Client: The target is a methyltransferase domain-containing protein.

Target sequence: MKIRESSMPEQDYWDSFFETGPILDKLGVTSACGDLVEFGCGYGTFTIPAAQLISGTVRALDLEPEMLQATNALASASGVDNIELLLRDFVTDGSGLPDQSADYAMLFNILHVEDPLALLREAYRNLSAGGQLGIIHWNHDEQTPRGPPLSMRPRPEQCRSWAEEAGFEMAGEILDLPPYHYGLLLVRVG

Starting binder: MRLSPEERARRDAEQRPEMIAEFKEYLDEEVTDPAERATVEALIAFGESPDSKAIEPRPEVGRIEMSMVGGVVIRFEGAQVRRLLARR

In silico complex, binder last:
């Protein structure tokens, strides 16, 4: 049975797992990034900090209207306006964005889907040449306080293998994002 | 040719409640599936939010766009949205 992680904890608890500034810095999200596409914005935990860092617009996708509501509320409370939200089943229907329309793609906590390669290929299509891809996942470790069941958690090498199959190249080593996560930074070369 | 910001604001203010009424009519008359109802209910909730500034149908791309007073734009698309746009 395929199961997408659909049961989010409360927002404050979710947000407590991430030091978003340091994470985005390690994943290369900077003012040199123009436009950014985020596949699954959730509460906007990374959406708002990313919008504050980049020079362009965050285009944030989510299947769940409640997540778009939460992200909009956080954007309003934070005074951030360079965000476009899209209610969309991007797993089934893709992003709806044009080819090579983004400079950065965020796939944070989303590759536990049934067909992660299809999602990576959509991110690749959305990125211009030289565009970057950031991936975050829960460590494959029983001792994390939260996260999908271990059977659904990809290992870092698996994420790397899928991303390379989709046409990306690693920009460096697999990143440690303590205490509970790992990350990958990749590049669309051609 | 598009008109002044003031005329656009007036048009947006008139169109917004009309679009909300259309969402409600569609929900009541045509939608029975619980998941599809939830999608249309979300359109209504966003449109009725104090933050909502404008609701703009974009039938040429099958979207409804909502502008929020803080500057964020929310875009809706999919089969329910296309059917809603076709009623116009």
């Amino acid at each position: 049975m395929k199961i997408r992680e659909s049961s989010m904890p409360e927002q404050d608890y979710w947000d407590s797992f991430f030091e978003t500034g340091p994470i985005l810095d390690k994943l290369g999200v900077t003012s040199a990034c123009g436009d950014l596409v985020e596949f699954g914005c959730g509460y906007g935990t990374f959406t708002i900090p990313a919008a504050q860092l980049i020079s362009g617009t965050v285009r944030a996708l989510d299947l769940e209207p409640e997540m778009l509501q939460a992200t909009n509320a956080l954007a309003s409370a934070s005074g951030v306006d360079n965000i476009e939200l899209l209610l969309r089943d991007f797993v089934t229907d893709g992003s709806g964005l044009p080819d090579q329309s983004a400079d950065y793609a965020m796939l944070f906590n989303i590759l536990h889907v049934e067909d992660p390669l299809a999602l990576l290929r959509e991110a690749y299509r959305n990125l211009s040449a030289g565009g970057q891809l950031g991936i975050i996942h829960w460590n494959h470790d029983e001792q994390t306080p939260r996260g999908p069941p271990l059977s659904m958690r990809p290992r870092p090498e698996q994420c790397r293998s899928w991303a390379e199959e989709a046409g990306f190249e690693m920009a460096g080593e697999i990143l440690d994002l303590p205490p509970y996560h790992y990350g990958l930074l990749l590049v669309r070369v051609g | 040719m598009r008109l002044s910001p003031e005329e656009r604001a007036r048009r947006d203010a008139e169109q917004r409640p009309e679009m909300i009424a259309e969402f409600k009519e569609y929900l009541d008359e045509e939608v029975t599936d619980p998941a599809e109802r939830a999608t249309v209910e979300a359109l209504i909730a966003f449109g009725e939010s104090p933050d909502s500034k404008a609701i703009e149908p974009r039938p040429e791309v099958g979207r409804i766009e909502m502008s929020m007073v803080g500057g964020v734009v929310i875009r809706f698309e999919g089969a329910q949205v296309r059917r809603l746009l076709a009623r116009r």

Consultant: All structures and binding effects here are computed predictions, with nothing measured in the lab.

Client: The first trial makes the mutation V72M in the binder. What happens?

Consultant: It is predicted to bind far worse. V72, on the binder's third strand, rests against target I83 and L85. With methionine, no reliable bound arrangement emerges, perhaps because the longer chain cannot fit where compact valine does. The starting design remains the parent, the best so far on which each trial builds.

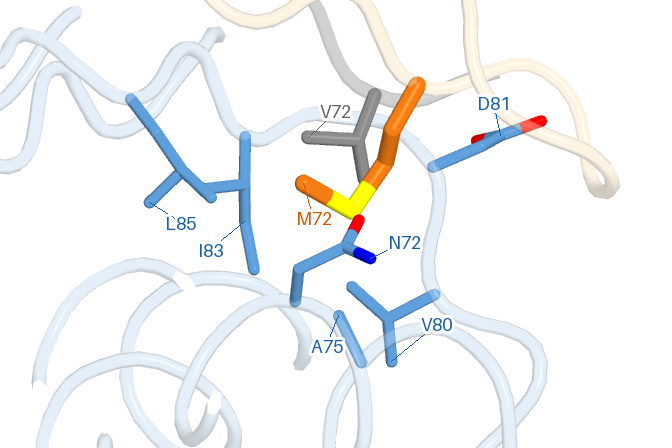
Binder V72M, with the old side chain gray, the new one orange, and target residues including I83 and L85 blue. Each close-up shows one of several predicted models, with close polar atoms joined by dashes; the text counts only contacts that most of the models share.

Client: What about I74V?

Consultant: That is predicted to boost binding, and it becomes the parent. Both side chains reach target L85 from the third strand, so valine keeps the hydrophobic contact with less bulk. Meanwhile, binder R75 loses its packing against target E84 and its backbone hydrogen bond to L87. These contacts do not explain the gain.

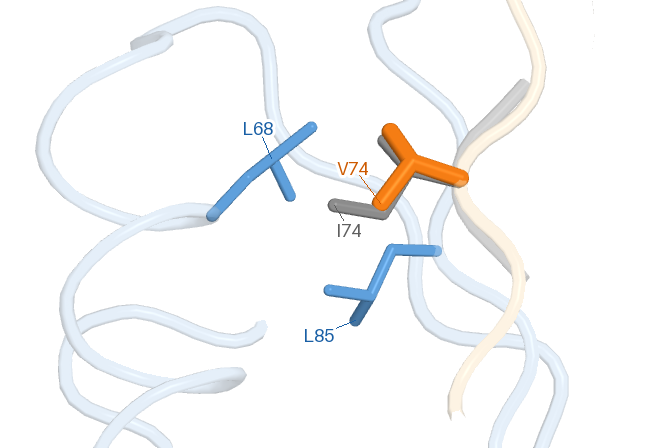
Binder I74V with target L68 and L85.

Client: How do T39F and A45T fare together?

Consultant: The pair is predicted to diminish binding and is dropped. Both sit on the binder's second helix. T39 only grazes target L87, whereas phenylalanine packs against it; position 45 brushes target Q69 either way. Added hydrophobic contact thus guarantees nothing, though neither mutation can be blamed individually.

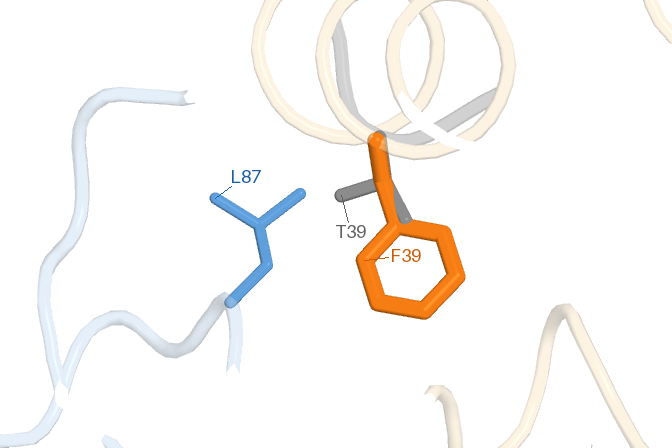
Binder T39F with target L87.

Client: And A38Q with V73T?

Consultant: This design is predicted to bind better, so both mutations carry forward. On the second helix, A38 has no consistent partner, but glutamine reaches target P65. On the third strand, T73 keeps valine's backbone hydrogen bond to target L85 and adds one to I83. Binder R75 also comes to lie against target L86, while binder E65 approaches the similarly charged target E84. Either the helix contact or the longer strand pairing could be responsible.

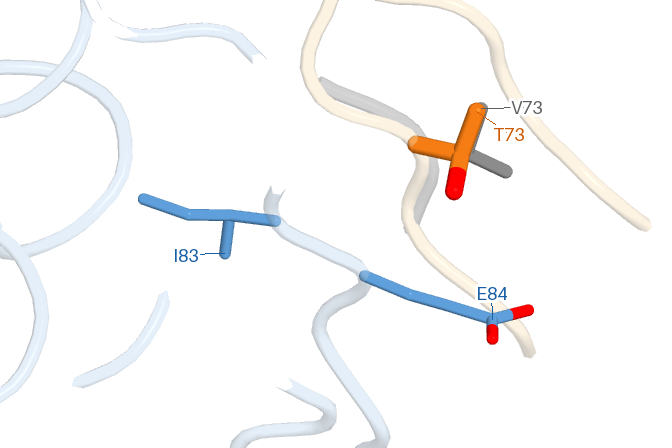
Binder V73T with target I83 and E84.

Client: What comes of V72L plus T73R?

Consultant: They are predicted to diminish binding sharply, and the parent stays. Its V72 nestles against target I83 and L85, and its T73 pairs with their backbone, but the variant cannot be placed with confidence. Crowding at 72 would echo V72M, although this trial alone cannot separate the mutations.

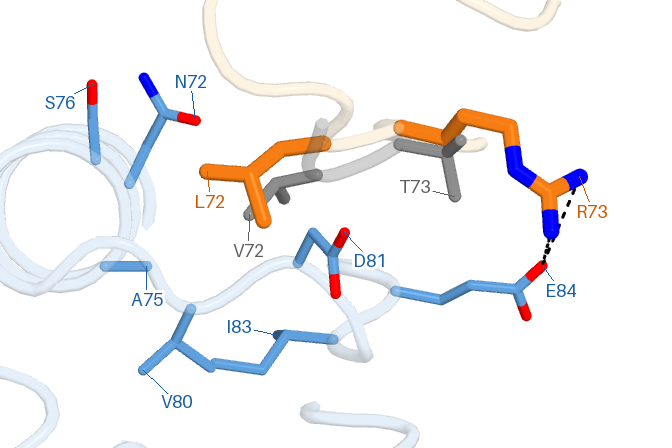
Binder V72L and T73R with target residues including N72, A75, I83 and E84.

Client: What does R75P do?

Consultant: It is predicted to bind much worse and is discarded. From the third strand, R75 forms a salt bridge with target E84, leans on L86 and hydrogen-bonds to the backbone of L85, despite the target's positive R59 nearby. The proline variant has no dependable pose. Proline lacks both the charge and a backbone NH, so it plausibly disrupts the strand pairing.

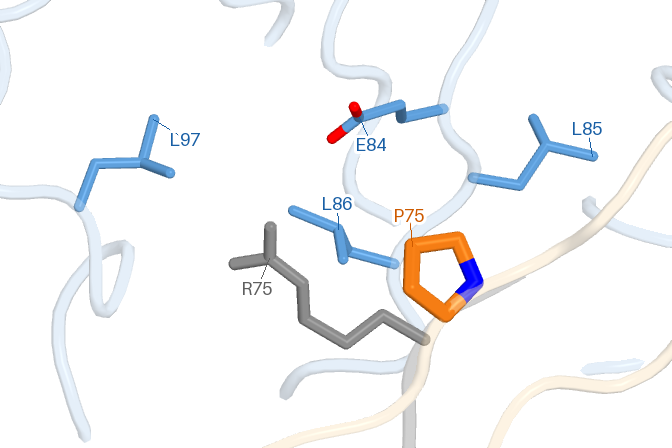
Binder R75P with target E84, L85, L86 and L97.

Client: How about S67T with T73V?

Consultant: Predicted binding is essentially unchanged, so the parent is kept. Position 67, on the binder's second strand, has no lasting target contact either way. Valine at 73 retains the backbone bonds to target I83 and L85, hinting that A38Q matters more in the earlier gain. Elsewhere, binder E65 moves away from target E84, R75 leaves target L86, and E77 loses its salt bridge to target R88. Less repulsion may offset the lost attractions.

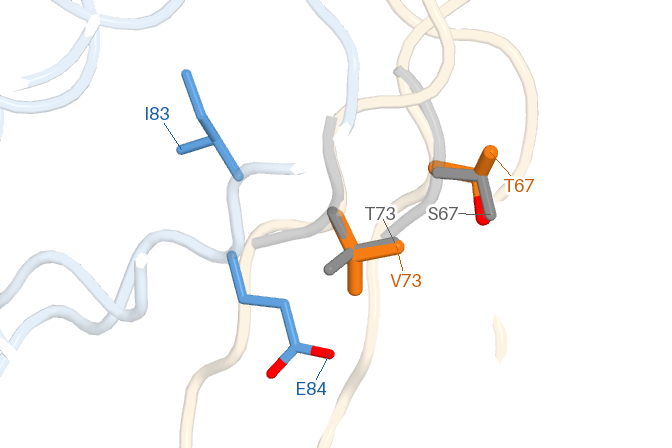
Binder T73V and S67T with target I83 and E84.

Client: What is the effect of D51E?

Consultant: It is predicted to diminish binding greatly, so D51 stays. This binder loop residue only skims target N72, yet with glutamate no convincing complex forms. So faint a contact does not explain the loss; the shorter aspartate may support the loop's shape.

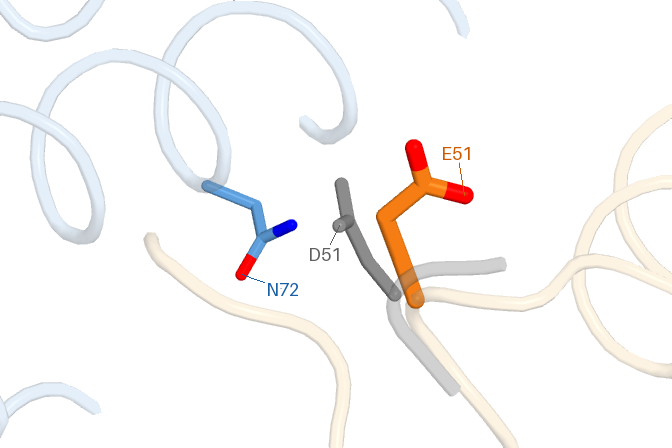
Binder D51E, laid onto the parent's pose, with target N72.

Client: And V61D?

Consultant: That variant is predicted to bind better and takes over as parent. Neither residue at this loop position steadily touches the target, so the contacts offer no explanation. Aspartate often suits exposed turns better than valine, but that is only a possible reason.

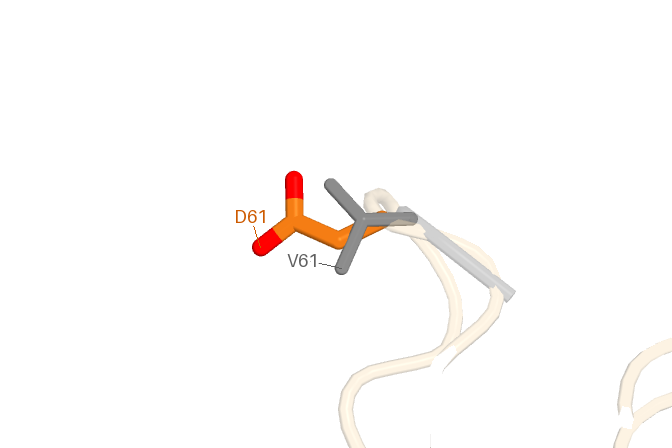
Binder V61D, with no target residue near enough to draw.

Client: What happens with A45V and R75E?

Consultant: Together they are predicted to bind far worse, and neither is kept. The parent's A45 lightly touches target Q69, while its R75 engages target E84, L85 and L86. The variant has no trustworthy placement. Glutamate could turn attraction to E84 into repulsion, even with target R59 close by, but valine, a poorer helix former than alanine, may also contribute.

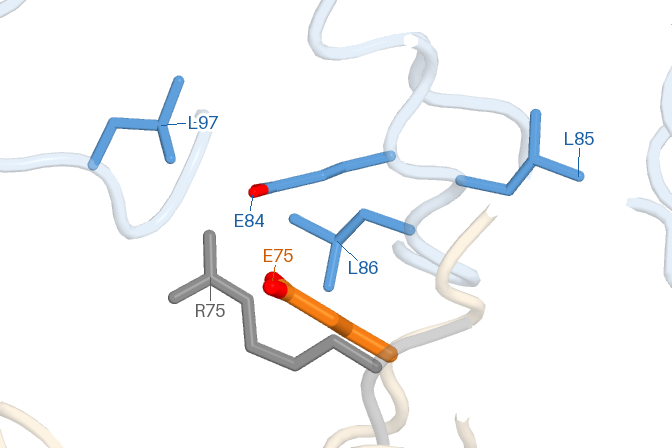
Binder R75E with target E84, L85, L86 and L97.

Client: What about T73R alone?

Consultant: It is predicted to bind about as well as the parent, which stays. Arginine preserves the hydrogen bonds to target I83 and L85, understandably, since they run between backbones. That points to V72L as the likely cause of the loss when the two are combined.

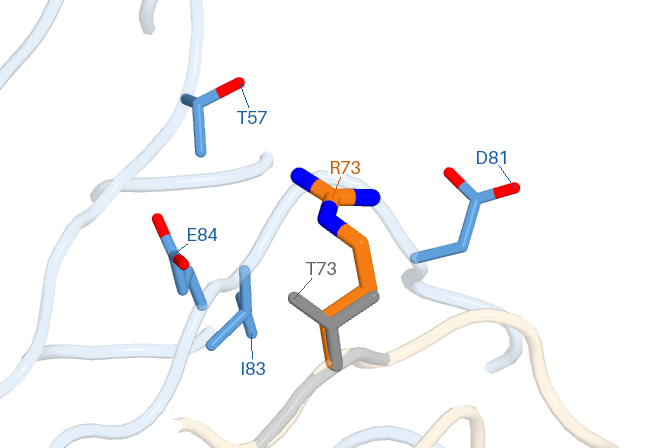
Binder T73R with target T57, D81, I83 and E84.

Client: And T73K?

Consultant: Predicted binding again holds level, and T73 is retained. Lysine makes the same backbone bonds to target I83 and L85. Although target E84 is nearby, a positive charge here brings no evident benefit.

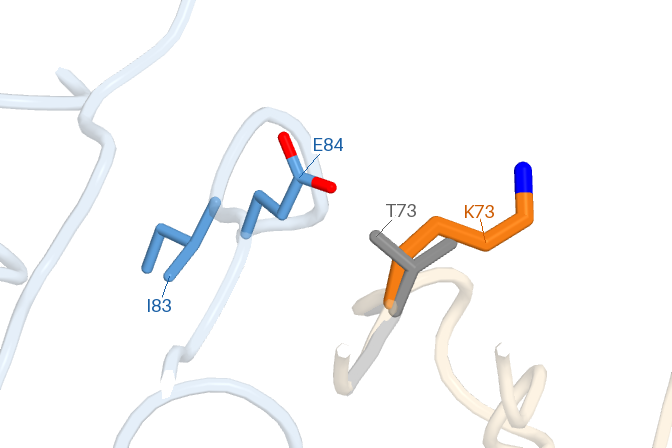
Binder T73K with target I83 and E84.

Client: How does the trial with Q38R and P59E turn out?

Consultant: These mutations are predicted to diminish binding severely and are set aside. Binder Q38 sits against target P65, whereas arginine makes only glancing contact with L63 and P65. Binder loop position 59 has no regular partner before or after. Looser packing at 38 may matter, but so may losing a proline that stiffens the loop.

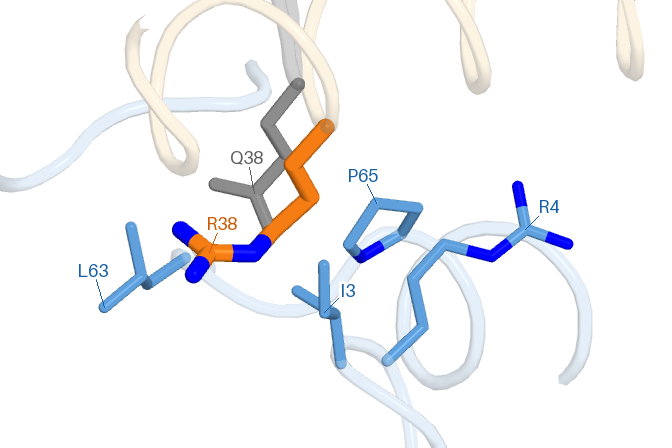
Binder Q38R with target I3, R4, L63 and P65.

Client: What does A42L give?

Consultant: A design predicted to bind much worse, so alanine stays. From the second helix, A42 meets target P65. Leucine touches Q69 and L87 as well, but binder M68 loses its contact with target N72. The extra bulk may act as a wedge, gaining local contacts while unseating another part of the interface.

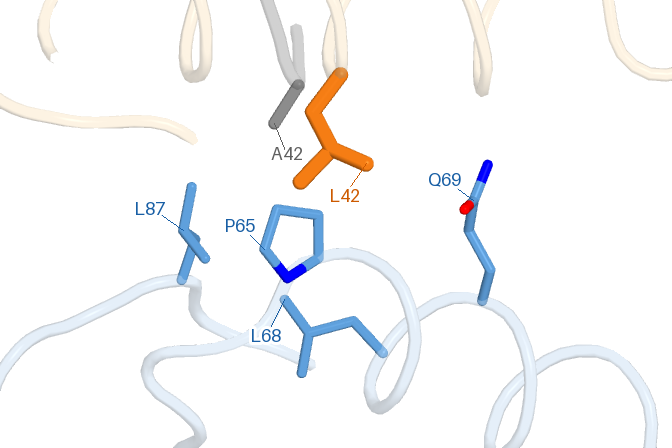
Binder A42L with target P65, L68, Q69 and L87.

Client: How does T73W do?

Consultant: Tryptophan is predicted to diminish binding and is not adopted. The backbone bonds to target I83 and L85 persist, so they do not account for it. Since valine, arginine and lysine are tolerated, the large rigid ring may be harder to accommodate than a small or flexible chain.

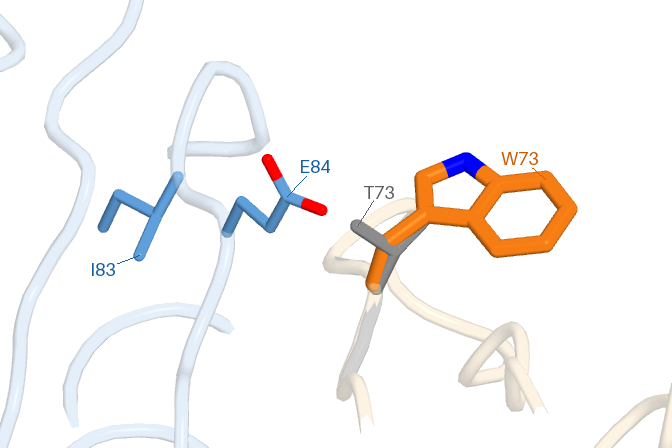
Binder T73W with target I83 and E84.

Client: And F46L?

Consultant: It is predicted to bind worse, leaving the parent in place. F46, on the second helix, lies against target L68 and Q69. Leucine keeps Q69 but trades L68 for N72. Binder A42 also picks up target Q69, and R75 loses target L86. The aromatic ring probably covers hydrophobic L68 in a way that contacts with polar residues cannot replace.

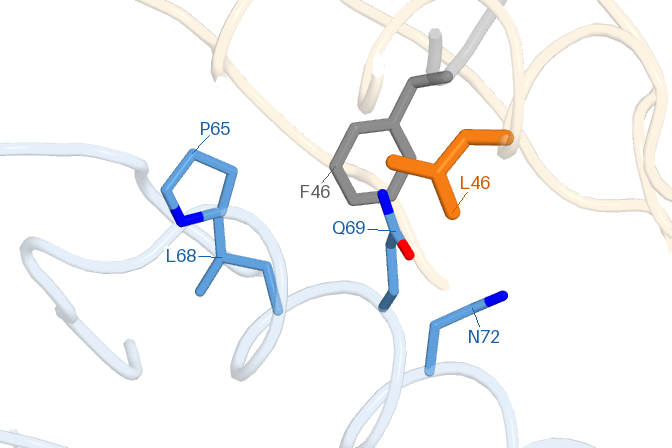
Binder F46L with target P65, L68, Q69 and N72.

Client: What about I20V with E77D?

Consultant: The combination is predicted to boost binding and becomes the parent. Position 20, on the binder's first helix, makes no steady target contact in either form. In the loop after the third strand, D77 keeps glutamate's salt bridge to target R88. A shorter acid might hold that bridge with less loss of flexibility, or valine might adjust the binder's own packing; the credit cannot be assigned.

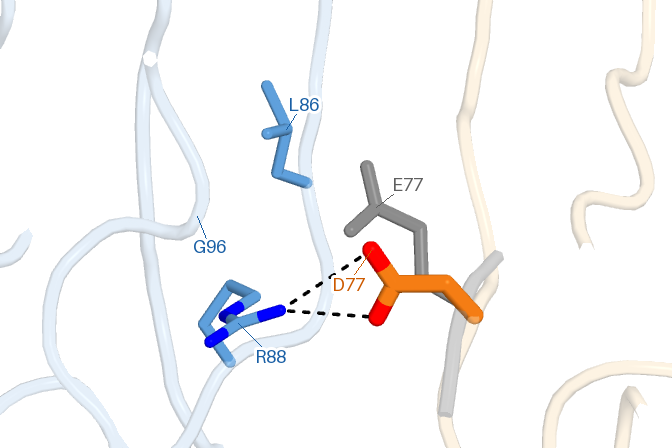
Binder E77D with target L86, R88 and G96.

Client: How do L43M and S52A fare?

Consultant: They are predicted to leave binding about the same and are not carried forward. Neither position 43 on the second helix nor loop position 52 consistently meets the target, before or after. Binder R75 loses a backbone bond to target L87, which the parent has regained, at no apparent cost.

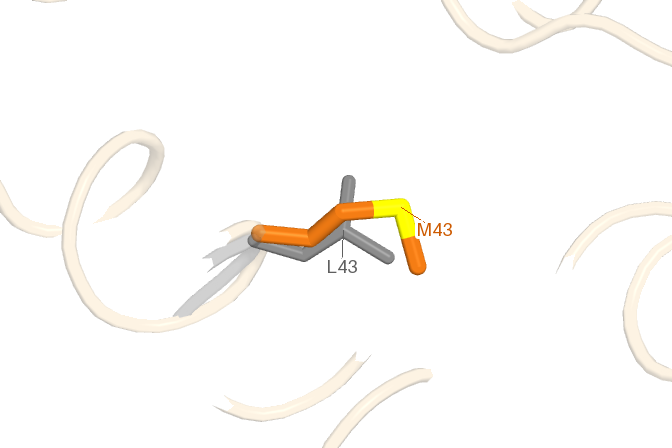
Binder L43M, with no target residue close enough to show.

Client: Which design is best overall?

Consultant: The one carrying I20V, A38Q, V61D, V73T, I74V and E77D. It is predicted to bind far better than the start, with a confidently modelled interface.

Its sequence: MRLSPEERARRDAEQRPEMVAEFKEYLDEEVTDPAERQTVEALIAFGESPDSKAIEPRPEDGRIEMSMVGGVTVRFDGAQVRRLLARR

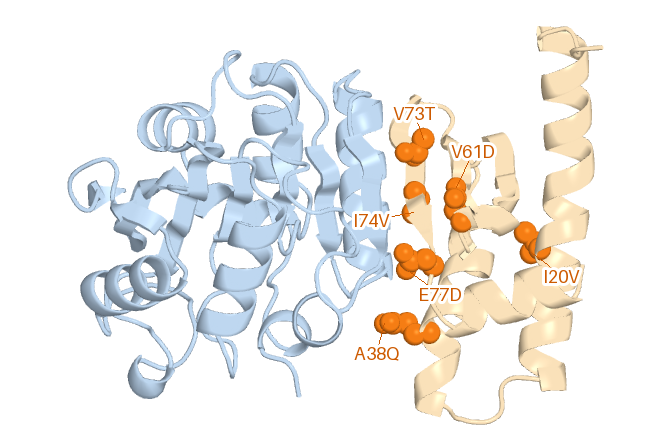
The whole final complex, with the target pale blue, the binder pale orange and side chains that differ from the start as orange spheres.

Client: So what does this target want from a binder?

Consultant: The predictions favor a strand that pairs with the target's backbone from I83 to L87, here through binder T73 and R75. Hydrophobic side chains support it: compact V72 against target I83 and L85, V74 against L85, and F76 against L87. Position 73 accepts threonine, valine, arginine or lysine. In the final design, binder R75 rests on target L86 and hydrogen-bonds to the backbone of G96, without its earlier salt bridge to E84, while an acid at 77 meets target R88.

Alongside, they favor a helix with glutamine at 38, touching target P65 and hydrogen-bonding to the backbone of L63, a small alanine at 42 against P65, and an aromatic ring at 46 over L68 and Q69. Binder M68 covers target N72, though, like F76, it is never varied. Away from steady contact, aspartate is preferred in the binder's loops at 51 and 61.

The predictions argue against longer side chains at 72, bulk at 42, tryptophan at 73, leucine at 46, glutamate at 51 and proline at 75. Glutamate at 75 and arginine at 38 are also suspect, although each appears only alongside another mutation.